# Changing a minibinder against a dehydrogenase NAD-binding domain

The starting design is a 66-residue minibinder with three strands and a helix, modelled against a 3-hydroxyacyl-CoA dehydrogenase NAD binding domain-containing protein from leotiomyceta.

Target: MSLSAIKTVGVIGTGVIGSSWIALFLSKGLRVIVTDPNPEAPEKLSKFLADVWPSLERNGPERLEFKRKLFARLDQRTPADTVICSSSSGIPSSQFISECQRHPERILIGHPFNPPHVVPLVEVVPHPGTEPKHVMKAMEFYRSLGREPVLVAEECPGFVGNRLQGALLCEAYSLVSRGVISASDLDLVMTSALGLRWALTGPLTTNSLGAGGSFHALLKHLGPAMVEWREDMDKHRFNFKANEVASLVERVEKLEETLDVRDLQRKRDAALIELLKMKAQAGFH

Starting binder: MKTRTFDYPYKDEDGKIRVGKYIYQQVDDDLIDPDSETLLFREDKDDTPEEQIEFWKNLFESIFGK

Computed backbone of the complex, before any changes:
Amino acid sequence: MSLSAIKTVGVIGTGVIGSSWIALFLSKGLRVIVTDPNPEAPEKLSKFLADVWPSLERNGPERLEFKRKLFARLDQRTPADTVICSSSSGIPSSQFISECQRHPERILIGHPFNPPHVVPLVEVVPHPGTEPKHVMKAMEFYRSLGREPVLVAEECPGFVGNRLQGALLCEAYSLVSRGVISASDLDLVMTSALGLRWALTGPLTTNSLGAGGSFHALLKHLGPAMVEWREDMDKHRFNFKANEVASLVERVEKLEETLDVRDLQRKRDAALIELLKMKAQAGFH
Amino acid sequence: MKTRTFDYPYKDEDGKIRVGKYIYQQVDDDLIDPDSETLLFREDKDDTPEEQIEFWKNLFESIFGK
């Protein structure tokens, strides 16, 4: 299978994610055919593309019943050799293909992280009936665009990236709302240590390096302490109750008062692009 | 269905200005969810660029046209 064989892509929807995908595809020389029922979509898309990689904001939650109707129609009317990749961030495809009577085996998730033209990860999430050849084709397509596709072999809530982020954020919310650490210092823990190293070597590799290359030795050494930490985390879990949210918001708003959000987003995205270049030159993934 | 072709100047990864093109195909169907974008792709079967464009135009007309 040749990745050079995919030179034209169809895009349904020109919202936040779709516009970012289109920008990426055009920058790689692909031909893009686009459709959206919003009569203002062509002008909004042109303005987005002219602003050159602006930060994007998600609109509202995904609607399962809408997805079921759309995918039943796509399955009915799209030739069998055409891969259909939903950019869904939270609904696995097994939940919206129940009415796909023809070829559901070519339907899967390709979940990008916002903005998809800067952040390279794409979670490729098949359902139990997705054929391996379509998974491989999607993986190769995303990689040919300079993305980093990863296979999420089993569907689960939040897939992998959002699930890990949720676990981290819930603990961060607990620590900040209880006053263990300030919001700004929590962010420094991430940007000055954990996140800094994880941008180069992931958490499992970093653990192995810290234990002289023996992950098994790390688990034997740290396992008992981690059980105790988890037990304490369970006792102090952030449950999104009104008083917990109020305490957290009050503390985060002090941090927010110091932020120029648009400037920070532009600086971060530019820095991410340079970091990705440096990682490639240094032989990091 | 009415189509519009757009020229899009952009900077590539080397900083050079290039002109890309995209074809916008206007639909009157309300099934498209802009927050849940869907990508369709298939292998090029030795089609010319013009044959690919015609395929995709006809496909979207079949899916969304009335």
């Amino acid at each position: 299978m040749s990745l050079s064989a995919i030179k034209t892509v169809g895009v349904i929807g020109t919202g936040v994610i779709g516009s970012s995908w289109i920008a990426l595809f055009l920058s790689k020389g692909l031909r893009v055919i686009v459709t959206d029922p919003n009569p203002e979509a062509p002008e909004k898309l042109s303005k987005f593309l002219a602003d050159v990689w602006p930060s994007l904001e998600r609109n509202g939650p995904e609607r399962l019943e809408f997805k079921r109707k759309l995918f039943a129609r796509l399955d009915q009317r799209t030739p069998a050799d055409t891969v259909i990749c939903s950019s869904s961030s939270g609904i696995p495809s097994s939940q919206f293909i129940s009415e796909c009577q023809r070829h559901p085996e070519r339907i899967l998730i390709g979940h990008p992280f916002n903005p998809p033209h800067v952040v390279p990860l794409v979670e490729v999430v098949p359902h139990p009936g997705t054929e391996p050849k379509h998974v491989m084709k999607a993986m190769e397509f995303y990689r040919s665009l300079g993305r980093e596709p990863v296979l999420v072999a089993e569907e689960c809530p939040g897939f992998v990236g959002n699930r890990l982020q949720g676990a981290l954020l819930c603990e961060a919310y607990s620590l900040v709302s209880r006053g263990v650490i300030s919001a700004s210092d929590l962010d420094l823990v991430m940007t000055s240590a954990l996140g800094l190293r994880w941008a180069l070597t992931g958490p499992l590799t970093t653990n192995s390096l810290g234990a002289g290359g023996s992950f098994h030795a790390l688990l034997k050494h740290l396992g008992p302490a981690m059980v105790e930490w988890r037990e304490d985390m369970d006792k102090h879990r952030f449950n999104f109750k009104a008083n917990e949210v109020a305490s957290l918001v009050e503390r985060v708003e002090k941090l927010e008062e110091t932020l120029d959000v648009r400037d920070l987003q532009r600086k971060r995205d530019a820095a991410l692009i340079e970091l990705l270049k440096m990682k490639a030159q240094a032989g990091f993934h | 269905m009415k189509t519009r072709t757009f020229d899009y100047p952009y900077k590539d990864e080397d900083g050079k200005i290039r002109v890309g093109k995209y074809i916008y195909q206007q639909v009157d169907d309300d099934l498209i969810d802009p927050d849940s974008e869907t990508l369709l792709f298939r292998e090029d079967k030795d089609d010319t660029p013009e044959e690919q464009i015609e395929f995709w135009k006809n496909l979207f007309e079949s899916i969304f046209g009335k």

The binder's second strand pairs with the target's backbone at V32 and V34, while its third runs between the target strands carrying I12 and C85. A long loop connects the two. The first strand rests against target helices, and the binder's helix covers target I12, I33 and P79.

All structures and outcomes here are computed rather than measured, with each change judged by how its predicted interface fares. Each round starts from the template, the best design so far.

1. What happens with L39->F and F64->E? The pair is predicted to be damaging. In the template, third-strand L39 nestles among target V11, W21 and F25, and helix residue F64 covers target I12, T35 and L70. The variant cannot be placed reliably, so crowding at 39 and a buried charge at 64 are only possible explanations.

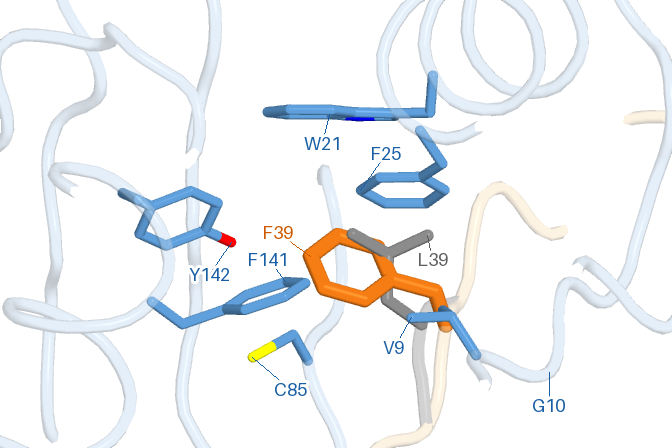
L39->F is shown near target W21, F25 and C85, with the old side chain gray, the new one orange and target residues blue. Throughout, dashed lines are the polar contacts of just the one model drawn; the text counts only contacts that most of the models share.

2. How does the helix respond to P49->I and I63->T? Predicted binding is essentially unchanged, and the template stays. Position 49 touches target R31 either way. The smaller threonine loses target L74 but remains against R73 and R77, suggesting that this polar edge does not require isoleucine.

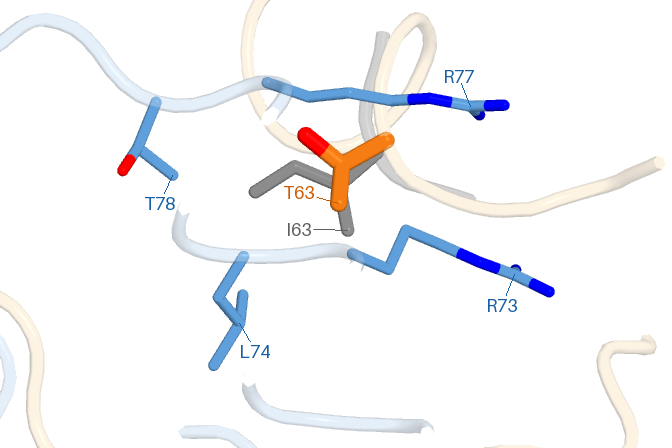
I63->T is shown with target R73, L74 and R77.

3. What does L31->G do in the long loop? It is predicted to be tolerated, but is not kept. Leucine lies against target K69 and R73, whereas glycine only grazes target F66. The leucine's contacts with those flexible side chains apparently contribute little.

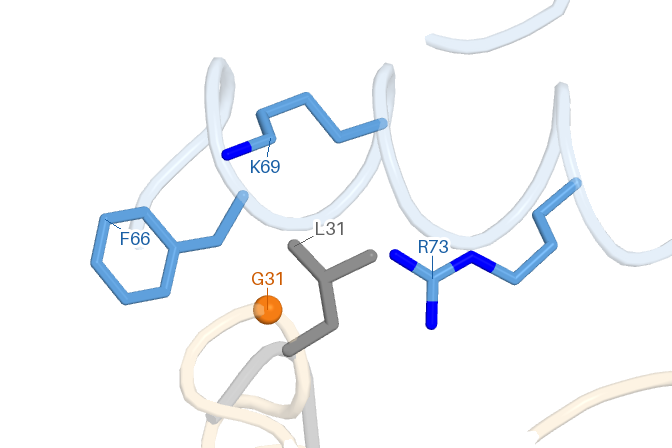
L31->G appears beside target F66, K69 and R73.

4. What about I23->V, Q25->I and P34->E together? The design ranks higher and becomes the template. Both second-strand positions keep their backbone pairing, and I25 joins V23 against target I33. In the loop, E34 adds a backbone hydrogen bond to target T14. Valine and isoleucine suit strands, and replacing proline frees a backbone NH, but no change can be credited alone.

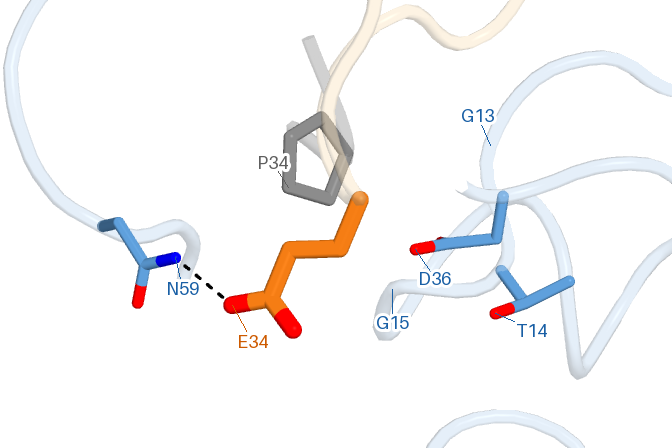
P34->E is shown with target T14, G15 and N59.

5. How do G20->T and D35->A fare? Predicted binding is greatly improved, and both are carried forward. Second-strand G20 has no consistent partner, while threonine touches target L26, G29 and L30 and hydrogen bonds to the backbone of the latter two. Loop position 35 only skims the target before and after. Threonine's methyl and hydroxyl offer a plausible explanation, though the changes are not tested separately.

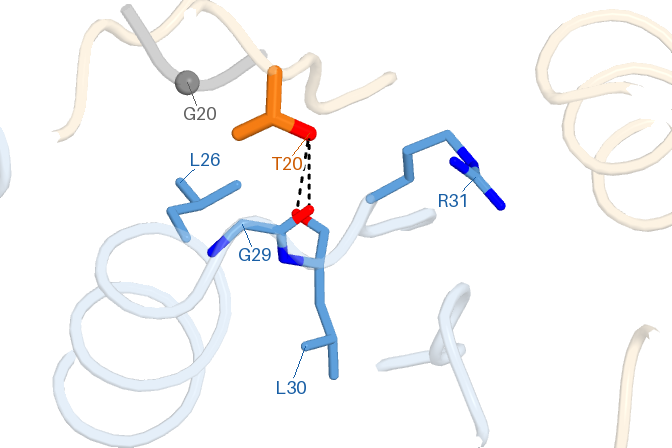
G20->T appears with target L26, G29 and L30.

6. Do I32->Y and S62->A make a difference? The design ranks about level, so neither is adopted. The loop tyrosine retains isoleucine's contacts with target I12 and P37 and also reaches D36. Helix position 62 bonds to target R77 through its backbone, which alanine can do as well as serine.

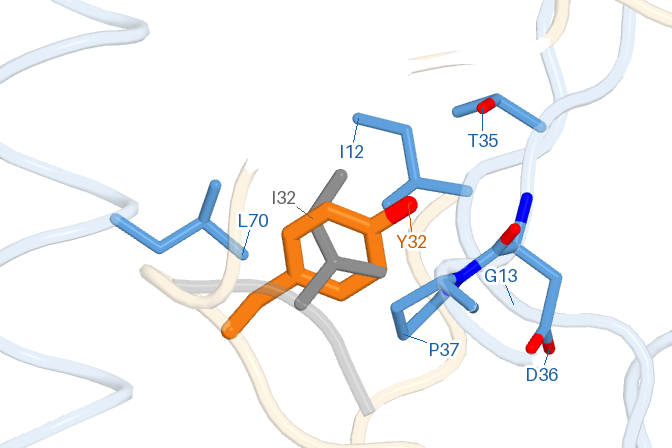
I32->Y is shown near target I12, D36 and P37.

7. What comes of shortening a loop acid with E43->D? The change is predicted to be tolerated, leaving the template as it is. Contact with target S4 gives way to a salt bridge with target K137. Such bridges often yield little, since both charges also interact well with water.

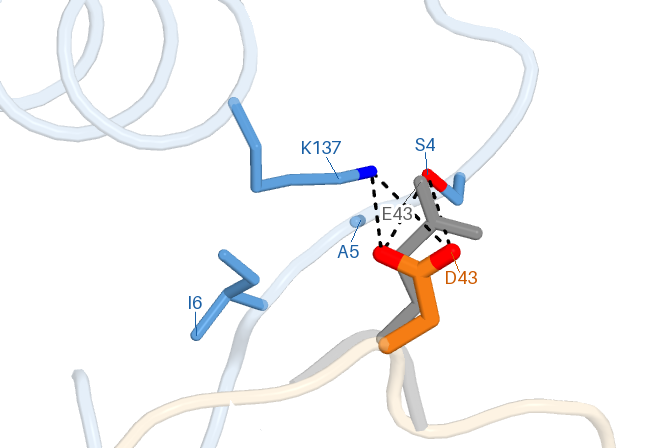
E43->D appears with target S4 and K137.

8. How does the third strand take F41->W? Predicted binding is about the same, and phenylalanine stays. Tryptophan occupies the same pocket of target I6, V83, C85, A138 and F141, and extends to Y142. The pocket seems to have room, though hydrogen bonds lost at binder E37 may offset any gain.

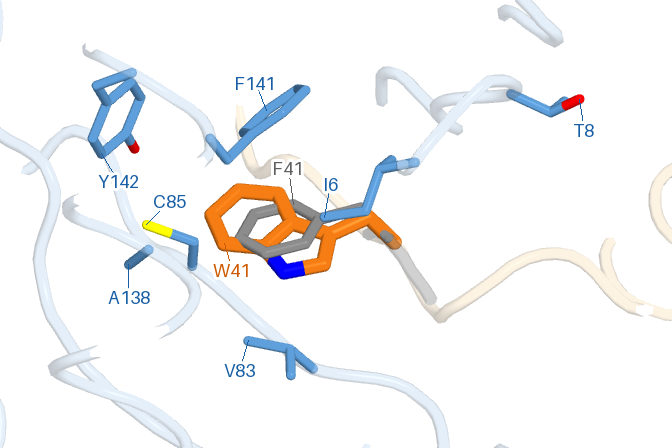
F41->W is shown among target I6, V83, F141 and Y142.

9. What follows from Y24->L, E37->V and T38->V? The design ranks lower and is dropped. Second-strand position 24 loses its hydrogen bond to the backbone of target D36, and loop position 37 loses those to target I17 and G18. Third-strand V38 keeps threonine's contacts. Glutamate suits the exposed NH groups where that target helix begins, so lost polar bonds may explain the decline, but the effects are entangled.

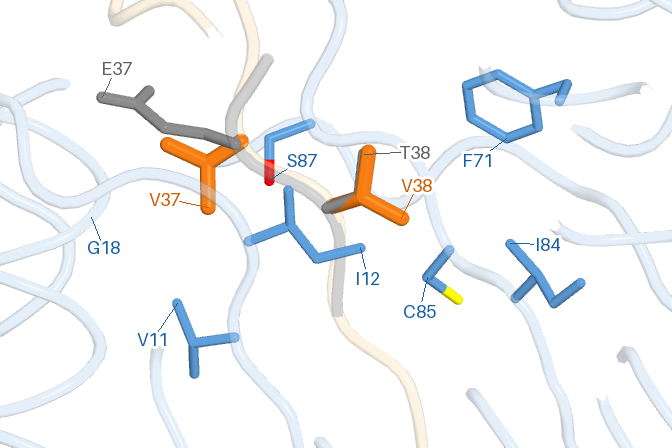
E37->V and T38->V appear with target I12, G18, F71 and S87.

10. Does K45->F matter? It is predicted to be neutral and is not retained. Neither lysine nor phenylalanine holds a lasting target contact from this loop position in this comparison, so the ring probably finds nothing to bury itself against.

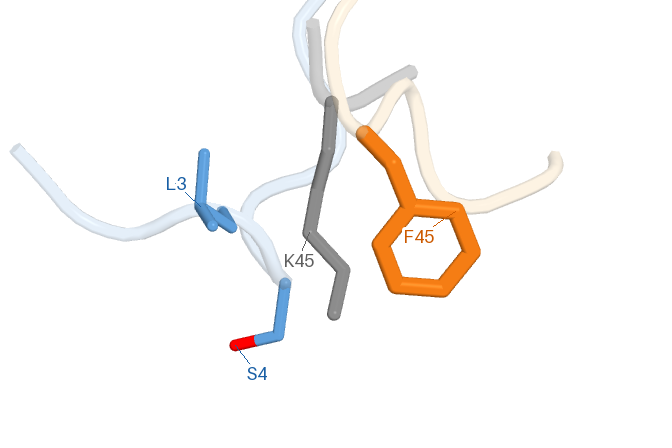
K45->F is shown with target L3 and S4.

11. What does V27->S do just past the second strand? It is predicted to be advantageous and enters the template. Valine only brushes target T35, D36 and P37, whereas serine makes a backbone hydrogen bond with target D36. Binder R4, F6 and T20 also gain contacts, while Y22 loses some. The smaller residue may let the strand pairing run further.

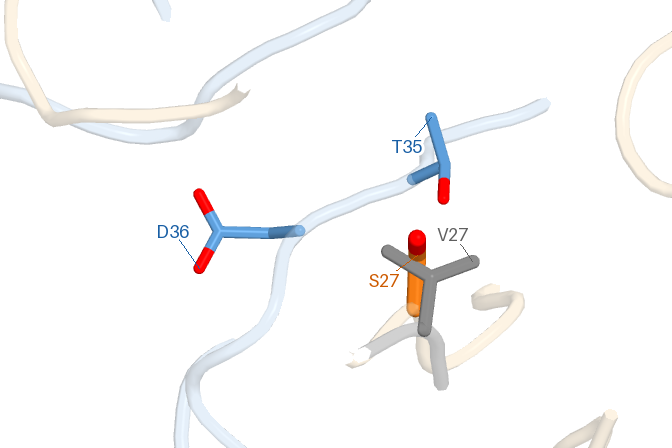
V27->S appears beside target T35 and D36.

12. What about Y24->L on its own? Predicted binding is reduced, so tyrosine stays. It lies against target D36, P39, A41 and P42 and hydrogen bonds to the backbone of D36 and N38. Leucine touches only target V34 and P42. This site appears to reward both the ring's reach and its hydroxyl.

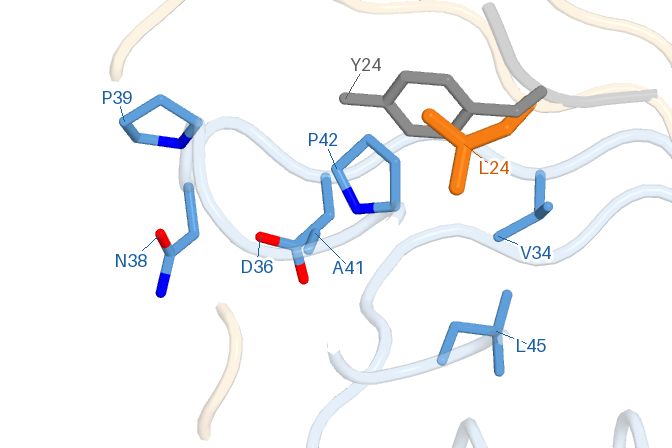
Y24->L is shown with target V34, D36, N38 and P42.

13. Where do I25->Q, F60->L and S62->D leave the design? It ranks lower than the template and is set aside. In the helix, F60 spans target G10, I12, I33, V34 and T35, while leucine reaches just I12 and I33. Positions 25 and 62 still bond through their backbones. Thinner coverage of the target's sheet is a plausible cause, though it is not isolated.

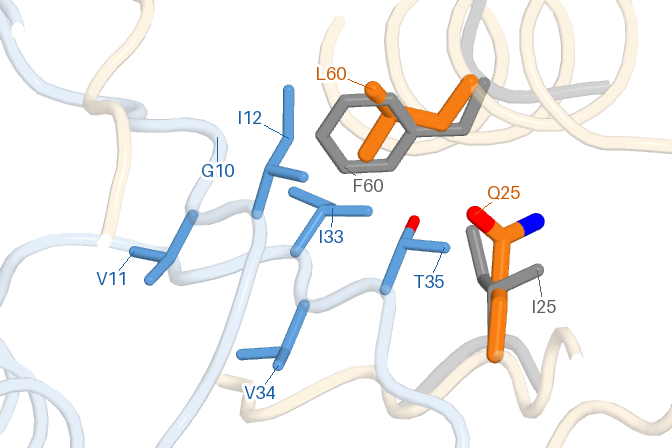
F60->L and I25->Q appear with target G10, I12, I33 and V34.

14. How do Y22->L, Y24->L and E43->D combine? They are predicted to be damaging, and none is kept. Second-strand L22 retains target L26 and L45 and gains V32, but loses I22, V34 and P42. Binder L24 again lacks tyrosine's hydrogen bonds, and D43 again pairs with target K137. Since Y24->L ranks lower alone, the cost of Y22->L remains uncertain.

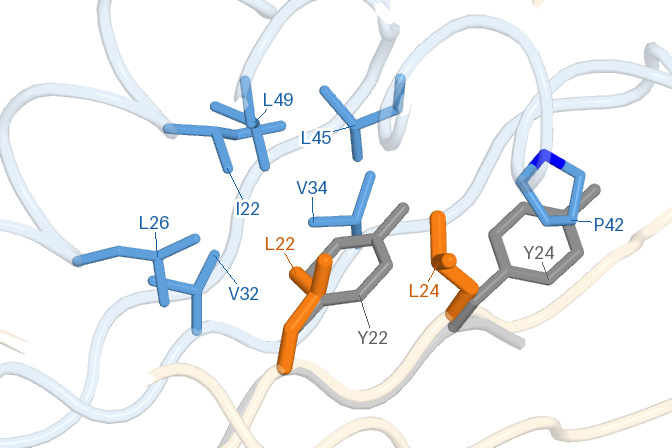
Y24->L and Y22->L are shown near target L26, V34, P42 and L45.

15. What is the effect of Y10->S, Y22->F and L31->V? Predicted binding is reduced, and the template stands. First-strand Y10 lies along target S27, K28 and G29, a surface serine hardly reaches. Binder F22 keeps target L26 and L45 while shifting toward V32 and L49, and binder V31 trades target R73 for L70. Losing the ring at 10 may matter, but the other changes could contribute.

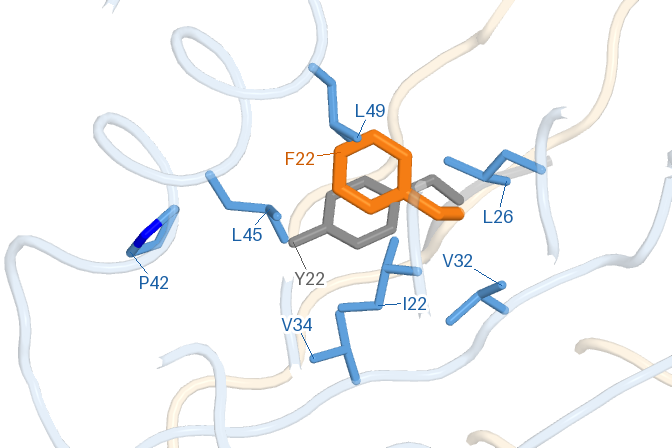
Y22->F appears among target L26, V32, L45 and L49.

16. What do T38->D and D44->G bring? The pair ranks lower and is discarded. Binder D38 stays against target I12 and F71, adding a salt bridge to K67 and a hydrogen bond to S86. Loop position 44 loses target K7 and its salt bridge with R31. That loss, or the cost of placing a charge beside hydrophobic residues, may outweigh the new bonds.

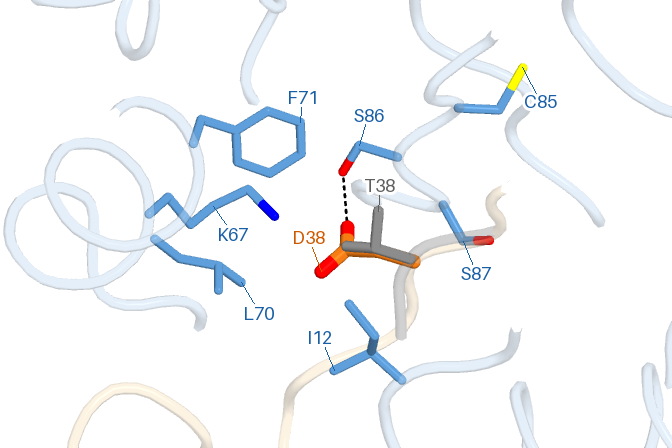
T38->D is shown with target I12, K67, F71 and S86.

17. How do E37->P and F60->L turn out? Together they are predicted to be damaging and are not adopted. Proline rests against target G13, I17, G18 and S87, but loses the hydrogen bonds to I12 and I17, consistent with its lack of a backbone NH and a carboxylate. Binder L60 covers only target I33 and V34. Either change could be responsible.

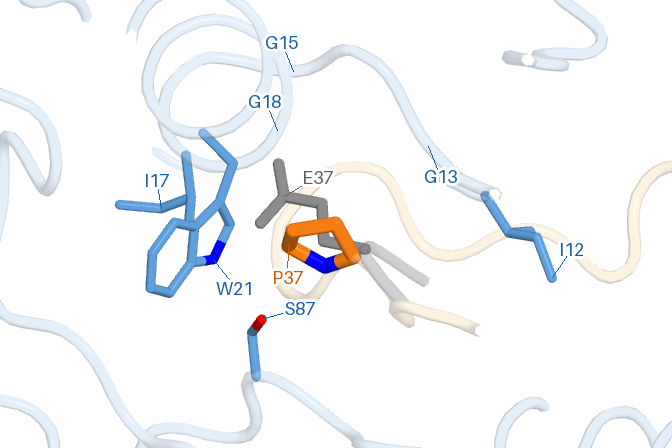
E37->P appears with target I12, I17, G18 and S87.

The best design is the template from round 11, carrying G20->T, I23->V, Q25->I, V27->S, P34->E and D35->A. It ranks far higher than the start, and its interface is confidently predicted.

Final binder: MKTRTFDYPYKDEDGKIRVTKYVYIQSDDDLIDEASETLLFREDKDDTPEEQIEFWKNLFESIFGK

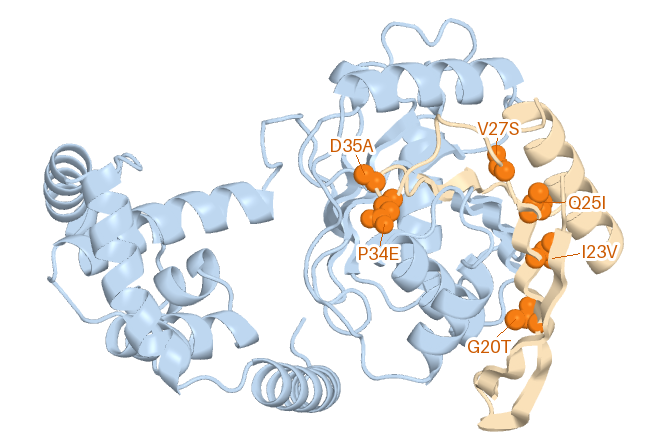
The final complex has the target in pale blue and the binder in pale orange, with side chains that differ from the start as orange spheres.

The predictions favor a binder that pairs with the target's strands through positions 21 to 27 and 37 to 41, and covers their hydrophobic faces with L39, L40, F41, W56, F60 and F64. The clearest preferences, from single changes, are tyrosine over leucine at binder position 24 and serine over valine at 27. Either phenylalanine or tryptophan serves at 41. Combined changes point less firmly to threonine at 20, branched hydrophobic residues at 23 and 25, glutamate at 37 and aromatic rings at 10 and 60.

Binder positions 32, 43, 45, 49 and 63 accept the replacements tried without predicted gain, as do glycine at 31 and alanine at 62. The predictions argue against shrinking Y24 and, more tentatively, against shrinking F60, enlarging L39, removing the hydrogen bonds of E37, or putting acids against hydrophobic target surface at binder positions 38 and 64.